# A minibinder for a MaoC-like domain

The target, a MaoC-like domain-containing protein from Clostridium saccharobutylicum DSM 13864: MMNVTVKESAAEIIKEEGTLWRNFSKQEIADFSHLTGDTNSIHLTENPVVQGLLILKELCDTTKSNNIEVKYVHPVYGENPVYIKRDGNTIIGYSGQALCFQAALL

The starting binder, 86 residues long: PIYFLFLLAFLGLPRRRLRTLQNLIDQLNTTARLNINFDDDDDDDDDDGVVRMTARMTAEVLDDDGNVIGTIEGEATRRVPIDDDQ

Structure prediction before any mutation:
């Protein structure tokens, strides 16, 4: 039995079209770390990683969905634009040439 | 209005649980499933000028093999004045 997946490489999807979604500032990332009490310093460096929980929250805000699944594939870094491409209930997020997350609205 | 309560649901969790959830999600090749329910019940008391808004969330974190490696539940309630008549 063949299982059809919708996992596509970022190179195939990003080349076509995407919409600028977010560019997380260092300040936003730091504020979120303090809000959650996160001690992981990767969010507080000069080139911080955006929290996966922050991405989840912003996807919920963007999609207005109460039921969402997000797979995290590659880190998103602050001060770098993040683009999304939405196809029905499926969203991919990418930054540069990296596929960063895949979301499914349930 | 509803997305304000989404943030409140996360803020209603103890910081320890929020930190745990964030750390699990920040692992690569993990999947987060989030379900949030909102309701506006009166909490068996009748305060006619105020509505209680409750957000309940359930989050599951799965590893690359599809195993659930964490489940976190949270709840936040706020009293909101009734803003009707418009």
């Amino acid at each position: 039995m063949m299982n059809v997946t919708v996992k596509e490489s970022a190179a195939e999807i990003i080349k076509e079209e995407g919409t600028l979604w977010r560019n997380f500032s260092k300040q936003e990332i730091a504020d979120f770390s303090h809000l959650t009490g996160d001690t992981n310093s990767i969010h507080l460096t000069e080139n911080p990683v955006v929290q996966g929980l922050l991405i989840l929250k912003e996807l919920c805000d963007t999609t207005k969905s109460n039921n969402i699944e997000v797979k995290y594939v590659h880190p998103v870094y602050g001060e770098n634009p993040v683009y999304i491409k939405r196809d029905g209930n499926t969203i991919i997020g990418y930054s540069g040439q990296a596929l960063c997350f895949q979301a499914a609205l349930l | 209005p509803i997305y304000f309560l989404f943030l409140l649901a996360f803020l209603g969790l103890p910081r320890r649980r929020l930190r745990t959830l964030q750390n699990l999600i920040d692992q690569l090749n993990t999947t987060a499933r989030l379900n949030i329910n909102f309701d506006d019940d009166d909490d068996d008391d009748d305060d006619d000028g105020v509505v209680r808004m409750t957000a309940r969330m359930t989050a599951e974190v799965l590893d690359d093999d599809g195993n659930v490696i964490g489940t976190i539940e949270g709840e936040a309630t706020r009293r909101v004045p009734i803003d009707d008549d418009q």

The site has a helical face, including target Leu35, Thr36, Leu53 and Lys57, and an exposed strand running from target Asn67 to Tyr72. The binder lays two helices against the face and pairs its own first strand with the target's. Every structure and outcome here comes from a prediction model, and none is measured experimentally.

Each design modifies the parent, the best sequence up to that point. Residues belong to the binder unless marked as the target's.

## The helices and the strand edge

What happens with Tyr3 to Phe, Gln22 to Arg and Thr30 to Ser? Tyr3, in the first helix, touches target Asp61 and Lys64. Gln22, in the second, hydrogen-bonds to target Thr36 and Asp38, and Thr30 pairs backbones with target Tyr72. The design ranks lower than the parent. Ser30 keeps the pairing and Phe3 meets target Cys60 and Asp61, but Arg22 only rests against target Asp38. The hydrogen bonds lost at positions 3 and 22 may contribute.

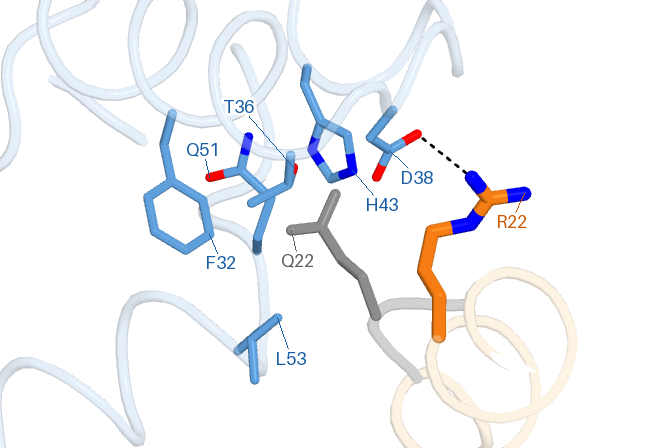
Gln22 to Arg near target Thr36, Asp38 and Leu53, with the old side chain gray, the new one orange and target residues blue. Here and below, any dashes link polar atoms that lie close in one sampled model; the discussion ignores those that don't recur across predictions.

How does Tyr3 to Phe fare alongside Leu28 to Pro and Gly74 to Arg? Tyr3 hydrogen-bonds to the backbone of target Lys64, Leu28 grazes target Tyr72 from a loop, and Gly74, in the third strand, has no lasting target contact. The calculation favors this design, which becomes the parent. None of the new residues touches the target consistently, so the contacts do not explain the gain.

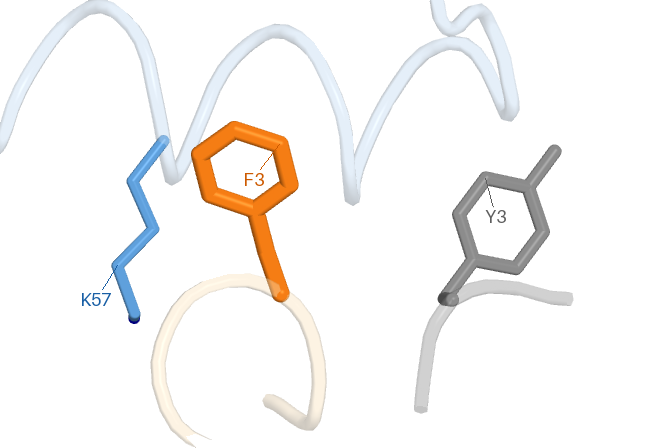
Tyr3 to Phe, shown with target Lys57.

What follows from Asp26 to Asn, Thr31 to Val and Leu34 to Glu? Asp26, in the second helix, hydrogen-bonds to target His43 near the like-charged target Asp38. On the strand, Thr31 touches target Glu69 and Lys71, and Leu34 lies against target Leu56 and Ile68. The design is strongly disfavored, and the model cannot place it reliably. A carboxylate among nonpolar side chains is a plausible cause, though Glu34 is not tested alone.

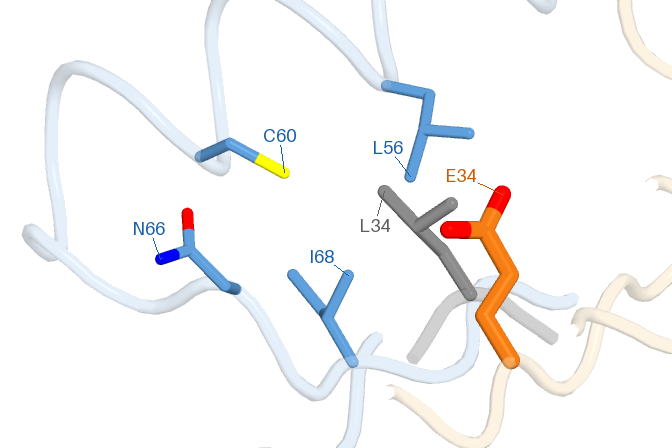
Leu34 to Glu beside target Leu56 and Ile68.

What about Phe4 to Trp, Arg15 to Leu and Arg19 to Tyr? Phe4 leans on target Lys57. In the second helix, Arg15 hydrogen-bonds to the backbone of target His34 and Leu35, and Arg19 touches target Gly37 and Asp38. Binding is predicted to weaken greatly. Trp4 and Tyr19 keep the same neighbors, while Leu15 touches target Leu35 and Thr36 without hydrogen bonds. Losing positive charge near target Asp38 may matter, but the effects cannot be separated.

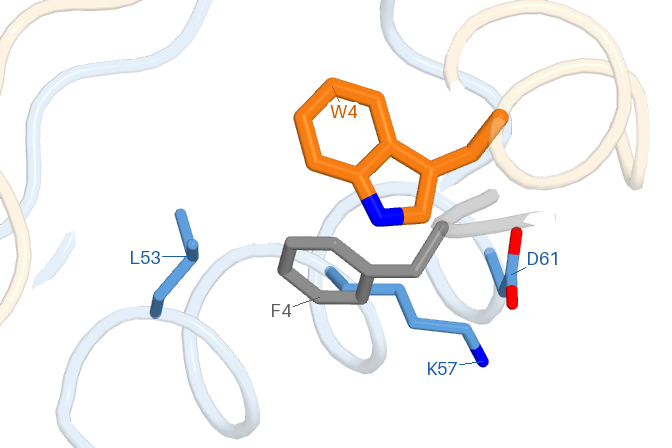
Phe4 to Trp near target Leu53, Lys57 and Asp61.

Where do Asp26 to Leu, Ala32 to Asp and Arg33 to Ser lead? Asp26 bonds to target His43, Ala32 pairs backbones with target Val70, and Arg33 forms a salt bridge with target Glu69. This combination ranks far lower, with no dependable bound structure. Leucine cannot supply the side-chain hydrogen bond, nor serine the salt bridge, and either loss could contribute.

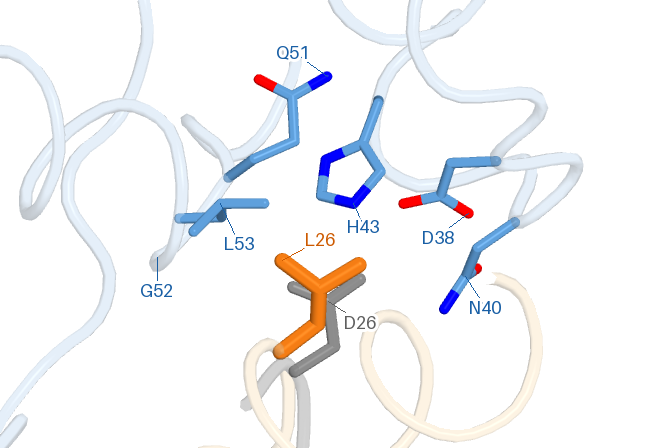
Asp26 to Leu near target Asp38, Asn40 and His43.

## The tail, the second helix and their surroundings

Does Asp83 to Ser make a difference? Asp83 sits in the binder's tail, with no persistent target contact. The ranking is essentially unchanged, and the parent stays. Ser83 is also clear of the target, which probably explains why removing this charge matters little.

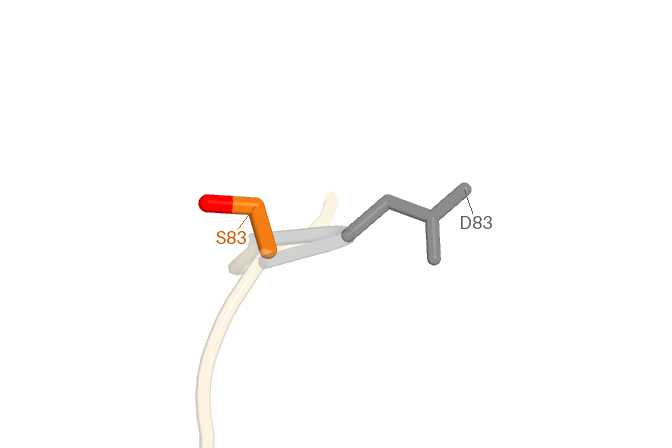
Asp83 to Ser, with no target residue near enough to draw.

What does Arg15 to Lys do? Arg15 donates hydrogen bonds to the backbone of target His34 and Leu35. The calculation rates the two about equally, and arginine is retained. Lys15 keeps the bond to target His34, so the bond to target Leu35 appears dispensable.

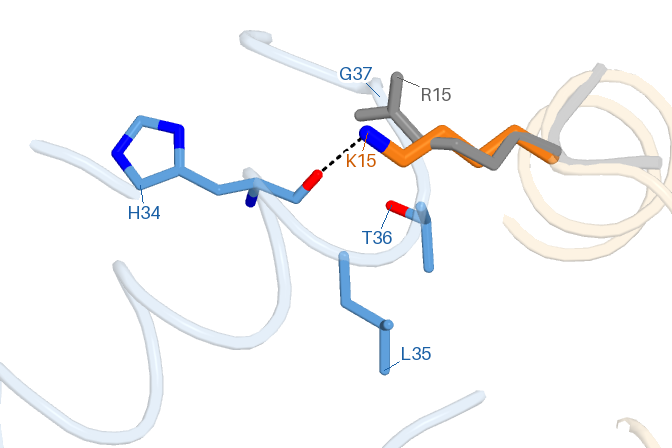
Arg15 to Lys beside target His34, Leu35 and Thr36.

How do Leu21 to Thr, Ala32 to Arg and Ile36 to Tyr work together? Leu21 rests on target Leu53 from the second helix, while Ala32 and Ile36 pair backbones with target Val70 and Asn66. The set is computed to be highly unfavorable, and its placement is uncertain. Larger side chains may crowd the paired strands, and threonine offers less nonpolar surface than leucine.

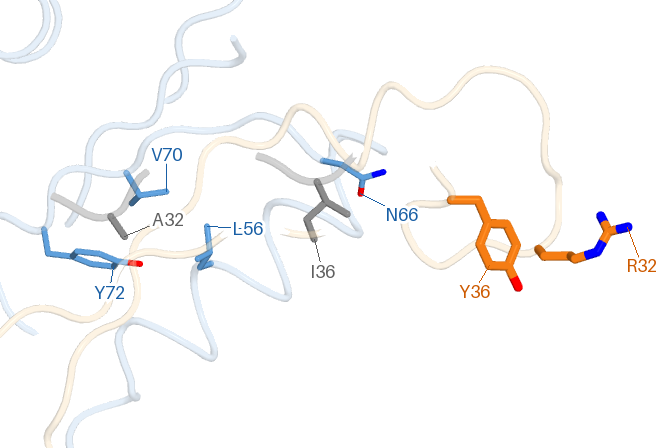
Ala32 to Arg and Ile36 to Tyr, with target Leu56, Asn66, Val70 and Tyr72.

What comes of Phe4 to Tyr, Asp26 to Asn and Asn35 to Phe? Phe4 touches target Lys57, Asp26 bonds to target His43, and the strand's Asn35 bonds to target Asn67. The design falls far below the parent, without a trustworthy binding arrangement. Asn26 would remove the repulsion from target Asp38, but any benefit is hidden, perhaps because Phe35 cannot make asparagine's hydrogen bond.

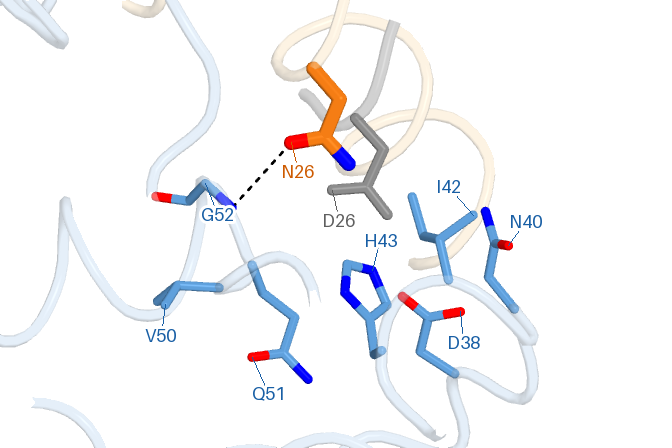
Asp26 to Asn near target Asp38, Asn40 and His43.

What is the effect of Leu18 to Gln alone? Leu18, in the second helix, lies against target Thr36. The substitution is predicted to weaken binding. Gln18 only brushes that threonine, and Arg15 loses its hydrogen bonds to the target backbone, although the first helix gains some contacts. A polar amide probably seats this helix less well than leucine does.

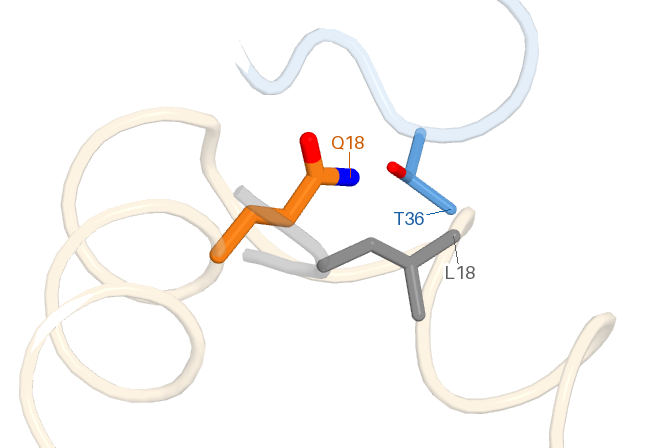
Leu18 to Gln beside target Thr36.

## The strand facing target Ile68 and Glu69

What if Phe3 to Tyr and Phe4 to Tyr accompany Arg33 to Glu? Phe3 has no regular target partner, Phe4 touches target Lys57, and Arg33 forms the salt bridge with target Glu69. The calculation heavily disfavors the design and finds no convincing way to dock it. The charge reversal would turn attraction into repulsion, a likely cause, though the tyrosines may share responsibility.

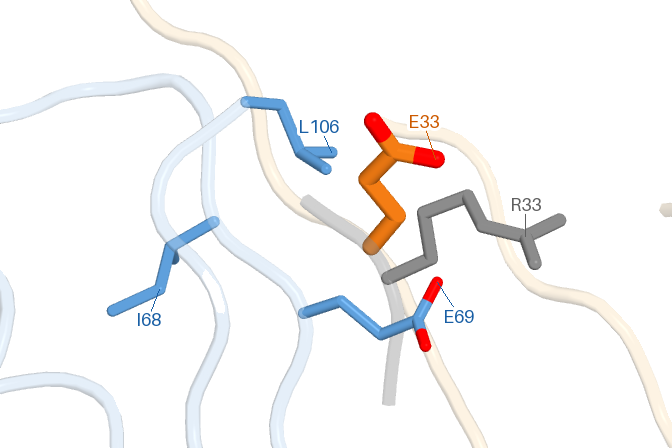
Arg33 to Glu near target Ile68, Glu69 and Leu106.

And Arg33 to Tyr by itself? Here a neutral ring replaces the charged partner of target Glu69. The design ranks much lower. Tyr33 lies against target Glu69 and Leu106, but the salt bridge is gone, and Gln22 loses its hydrogen bond to target Asp38. Packing apparently cannot replace the charge pair.

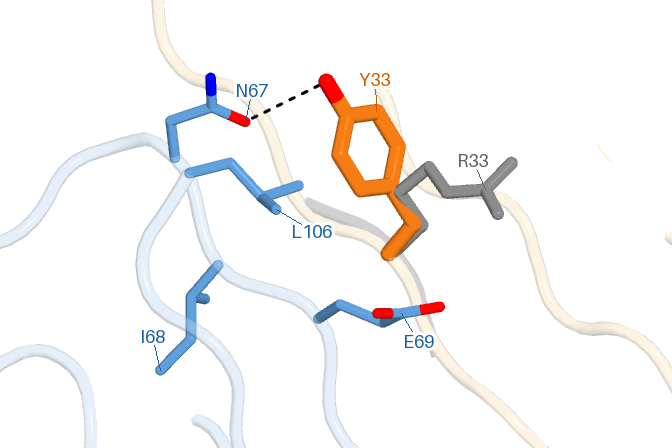
Arg33 to Tyr beside target Glu69 and Leu106.

How does the model treat Leu34 to Met? Leu34 touches target Leu56 and Ile68 and pairs backbones with the latter. Methionine is computed to be unfavorable. It keeps its contacts with target Ile68 but loses target Leu56. Both side chains are nonpolar, so leucine's branched, less flexible shape probably fits better.

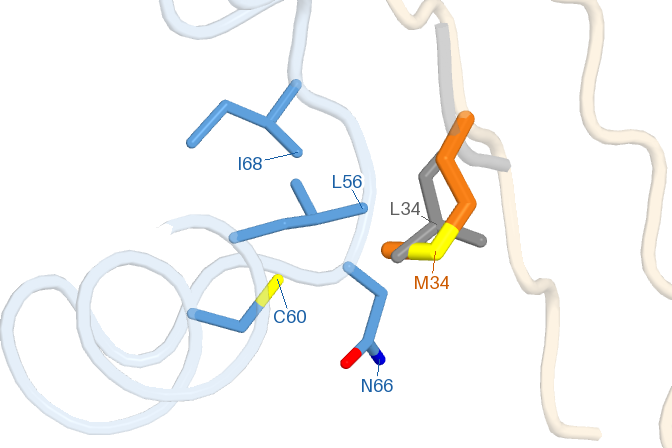
Leu34 to Met near target Leu56, Cys60 and Ile68.

## The helical face and the neighboring strand

What changes with Arg15 to Trp? Arg15 reaches the backbone of target His34 and Leu35 through hydrogen bonds. The substitution is predicted to strengthen binding and is carried into the new parent. Trp15 spreads across target Phe32, Leu35, Thr36 and Lys57. Phe3 now meets target Asp61 and Leu18 meets target Leu53, while Leu34 loses target Leu56. The broad indole ring likely covers nonpolar surface that arginine, lysine and the smaller leucine leave exposed.

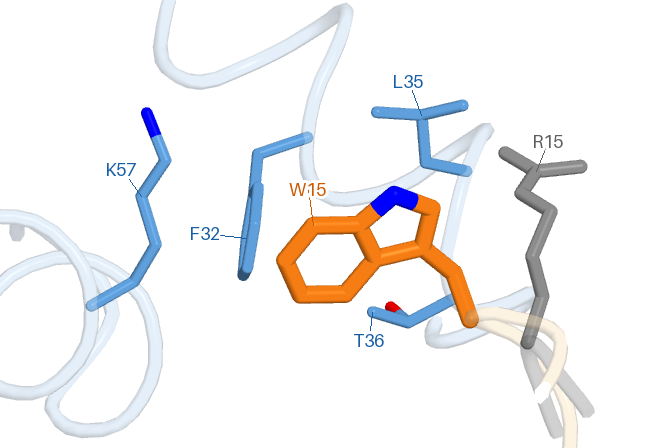
Arg15 to Trp among target Phe32, Leu35, Thr36 and Lys57.

Does Leu7 to Thr matter? Leu7, in the first helix, only skims target Asn66. The design is disfavored by a wide margin. Thr7 has no lasting target contact, and Phe3 loses its packing against target Asp61 and Lys64. So light a contact hardly explains the drop, but threonine is a poorer helix former and may unsettle this helix.

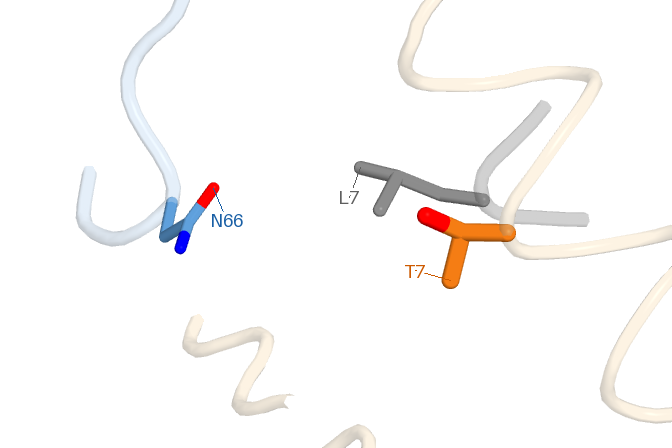
Leu7 to Thr near target Asn66.

What results from Phe4 to Asp, Ala32 to Pro and Leu34 to Gln? Phe4 now lies against target Lys57 and Cys60, while Ala32 and Leu34 pair with target Val70 and Ile68. Predicted binding is much weaker, and the bound arrangement is unresolved. Proline lacks the backbone NH used in strand pairing, and the other substitutions make nonpolar positions polar, so each could contribute.

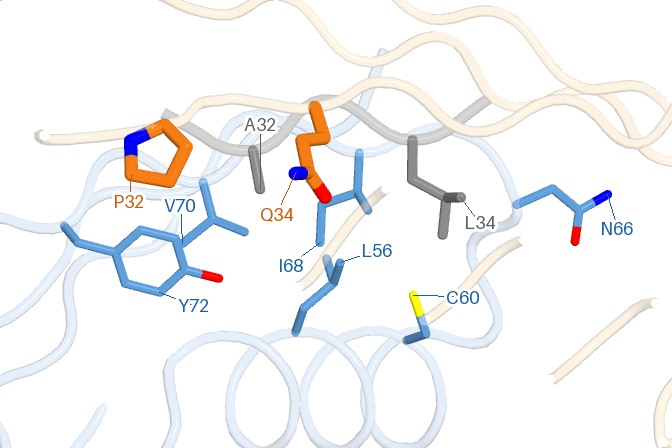
Leu34 to Gln and Ala32 to Pro, with target Leu56, Ile68, Val70 and Tyr72.

How do Phe4 to His, Leu18 to Tyr and Thr31 to Ile compare with the parent? Phe4 touches target Lys57 and Cys60, Leu18 touches target Leu53, and Thr31 touches target Glu69 and Lys71. Together they rank far lower. Ile31 keeps its neighbors, but His4 merely grazes target Asp61, Tyr18 has no stable partner, and Trp15 loses target Phe32. Looser packing of the helices is the likelier cause.

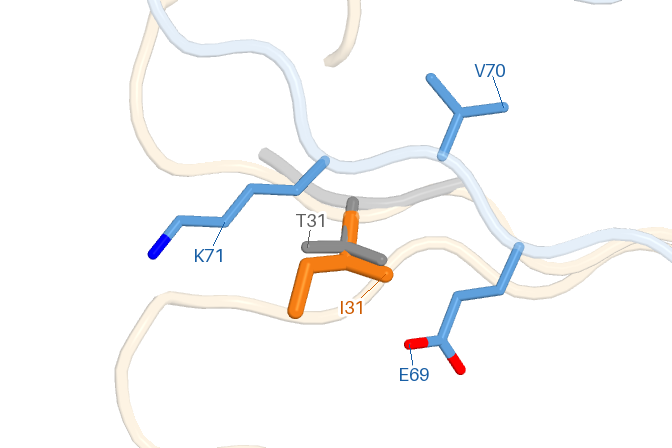
Thr31 to Ile beside target Glu69, Val70 and Lys71.

What about Arg16 to Lys, Leu18 to Ile and Arg19 to Leu, all in the second helix? Arg16 brushes target His34 through Gly37, Leu18 rests on target Leu53, and Arg19 touches target Gly37 and Asp38. The combination is computed to be very unfavorable. Lys16 loses contact, Ile18 touches only lightly, and Leu19 keeps its neighbors without the charge. Shape at position 18 and charge at 19 may both matter.

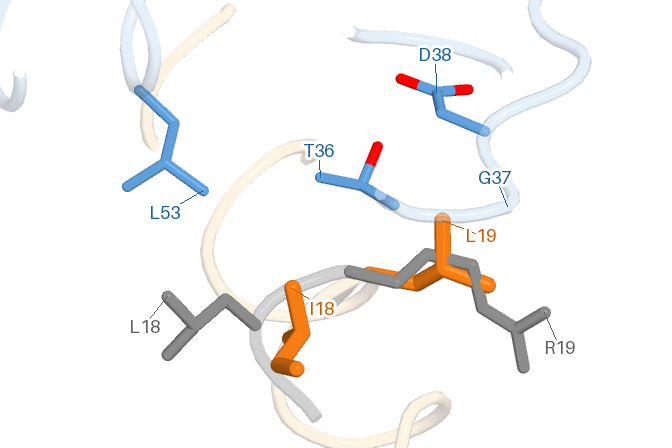
Arg19 to Leu and Leu18 to Ile, with target Thr36, Gly37, Asp38 and Leu53.

What does Leu34 to Gln do on its own? Leu34 meets target Ile68 through both backbone and side chain. The calculation strongly disfavors glutamine and gives no reliable complex. This substitution could therefore account for the earlier drop with Asp4 and Pro32. The position probably needs a nonpolar side chain to support the strand pairing.

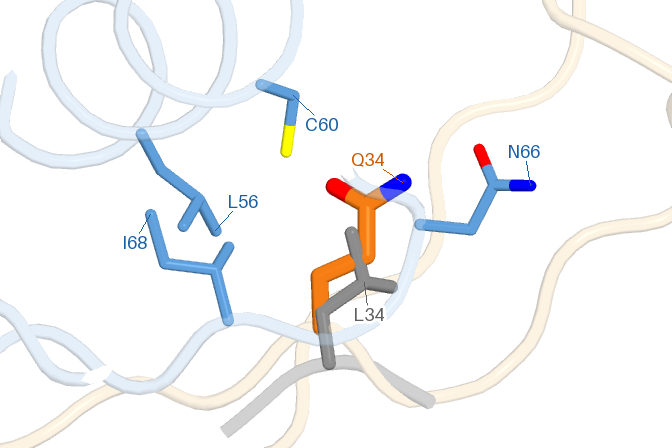
Leu34 to Gln near target Leu56, Cys60 and Ile68.

## What this target wants

The best design carries Tyr3 to Phe, Leu28 to Pro, Gly74 to Arg and Arg15 to Trp. It ranks far above the start, with a confidently predicted interface.

Its sequence: PIFFLFLLAFLGLPWRRLRTLQNLIDQPNTTARLNINFDDDDDDDDDDGVVRMTARMTAEVLDDDGNVIGTIEREATRRVPIDDDQ

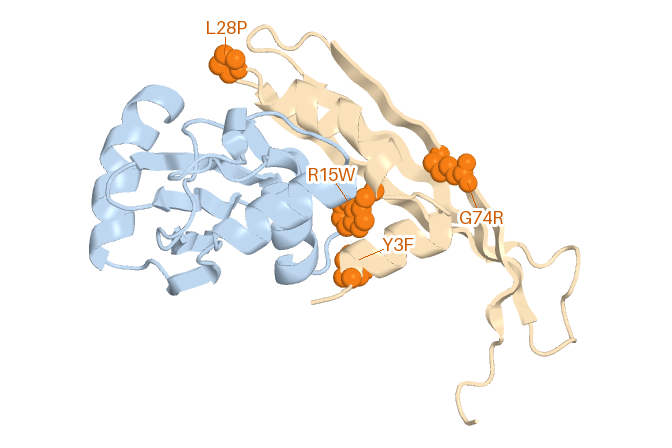
The final complex, with the target pale blue, the binder pale orange and the side chains that differ from the start as orange spheres.

The predictions favor a strand at positions 30 to 36 paired with target Tyr72 through Asn66. It needs a positive Arg33 opposite target Glu69 and a branched, nonpolar Leu34 against target Ile68. On the helical face they favor a large aromatic Trp15 over target Phe32, Leu35, Thr36 and Lys57, with leucines at 7 and 18.

Phe3 and Phe4 cover the region around target Cys60 and Asp61. Arg19 and Gln22 meet target Asp38, and Asp26 hydrogen-bonds to target Asn40 and His43. These residues, like the small Ala32, change only in combinations, so their individual value is less certain.

The calculations argue against polar side chains at 7, 18 and 34, methionine at 34, and losing the positive charge at 33. More tentatively, they disfavor charged residues or proline at 32.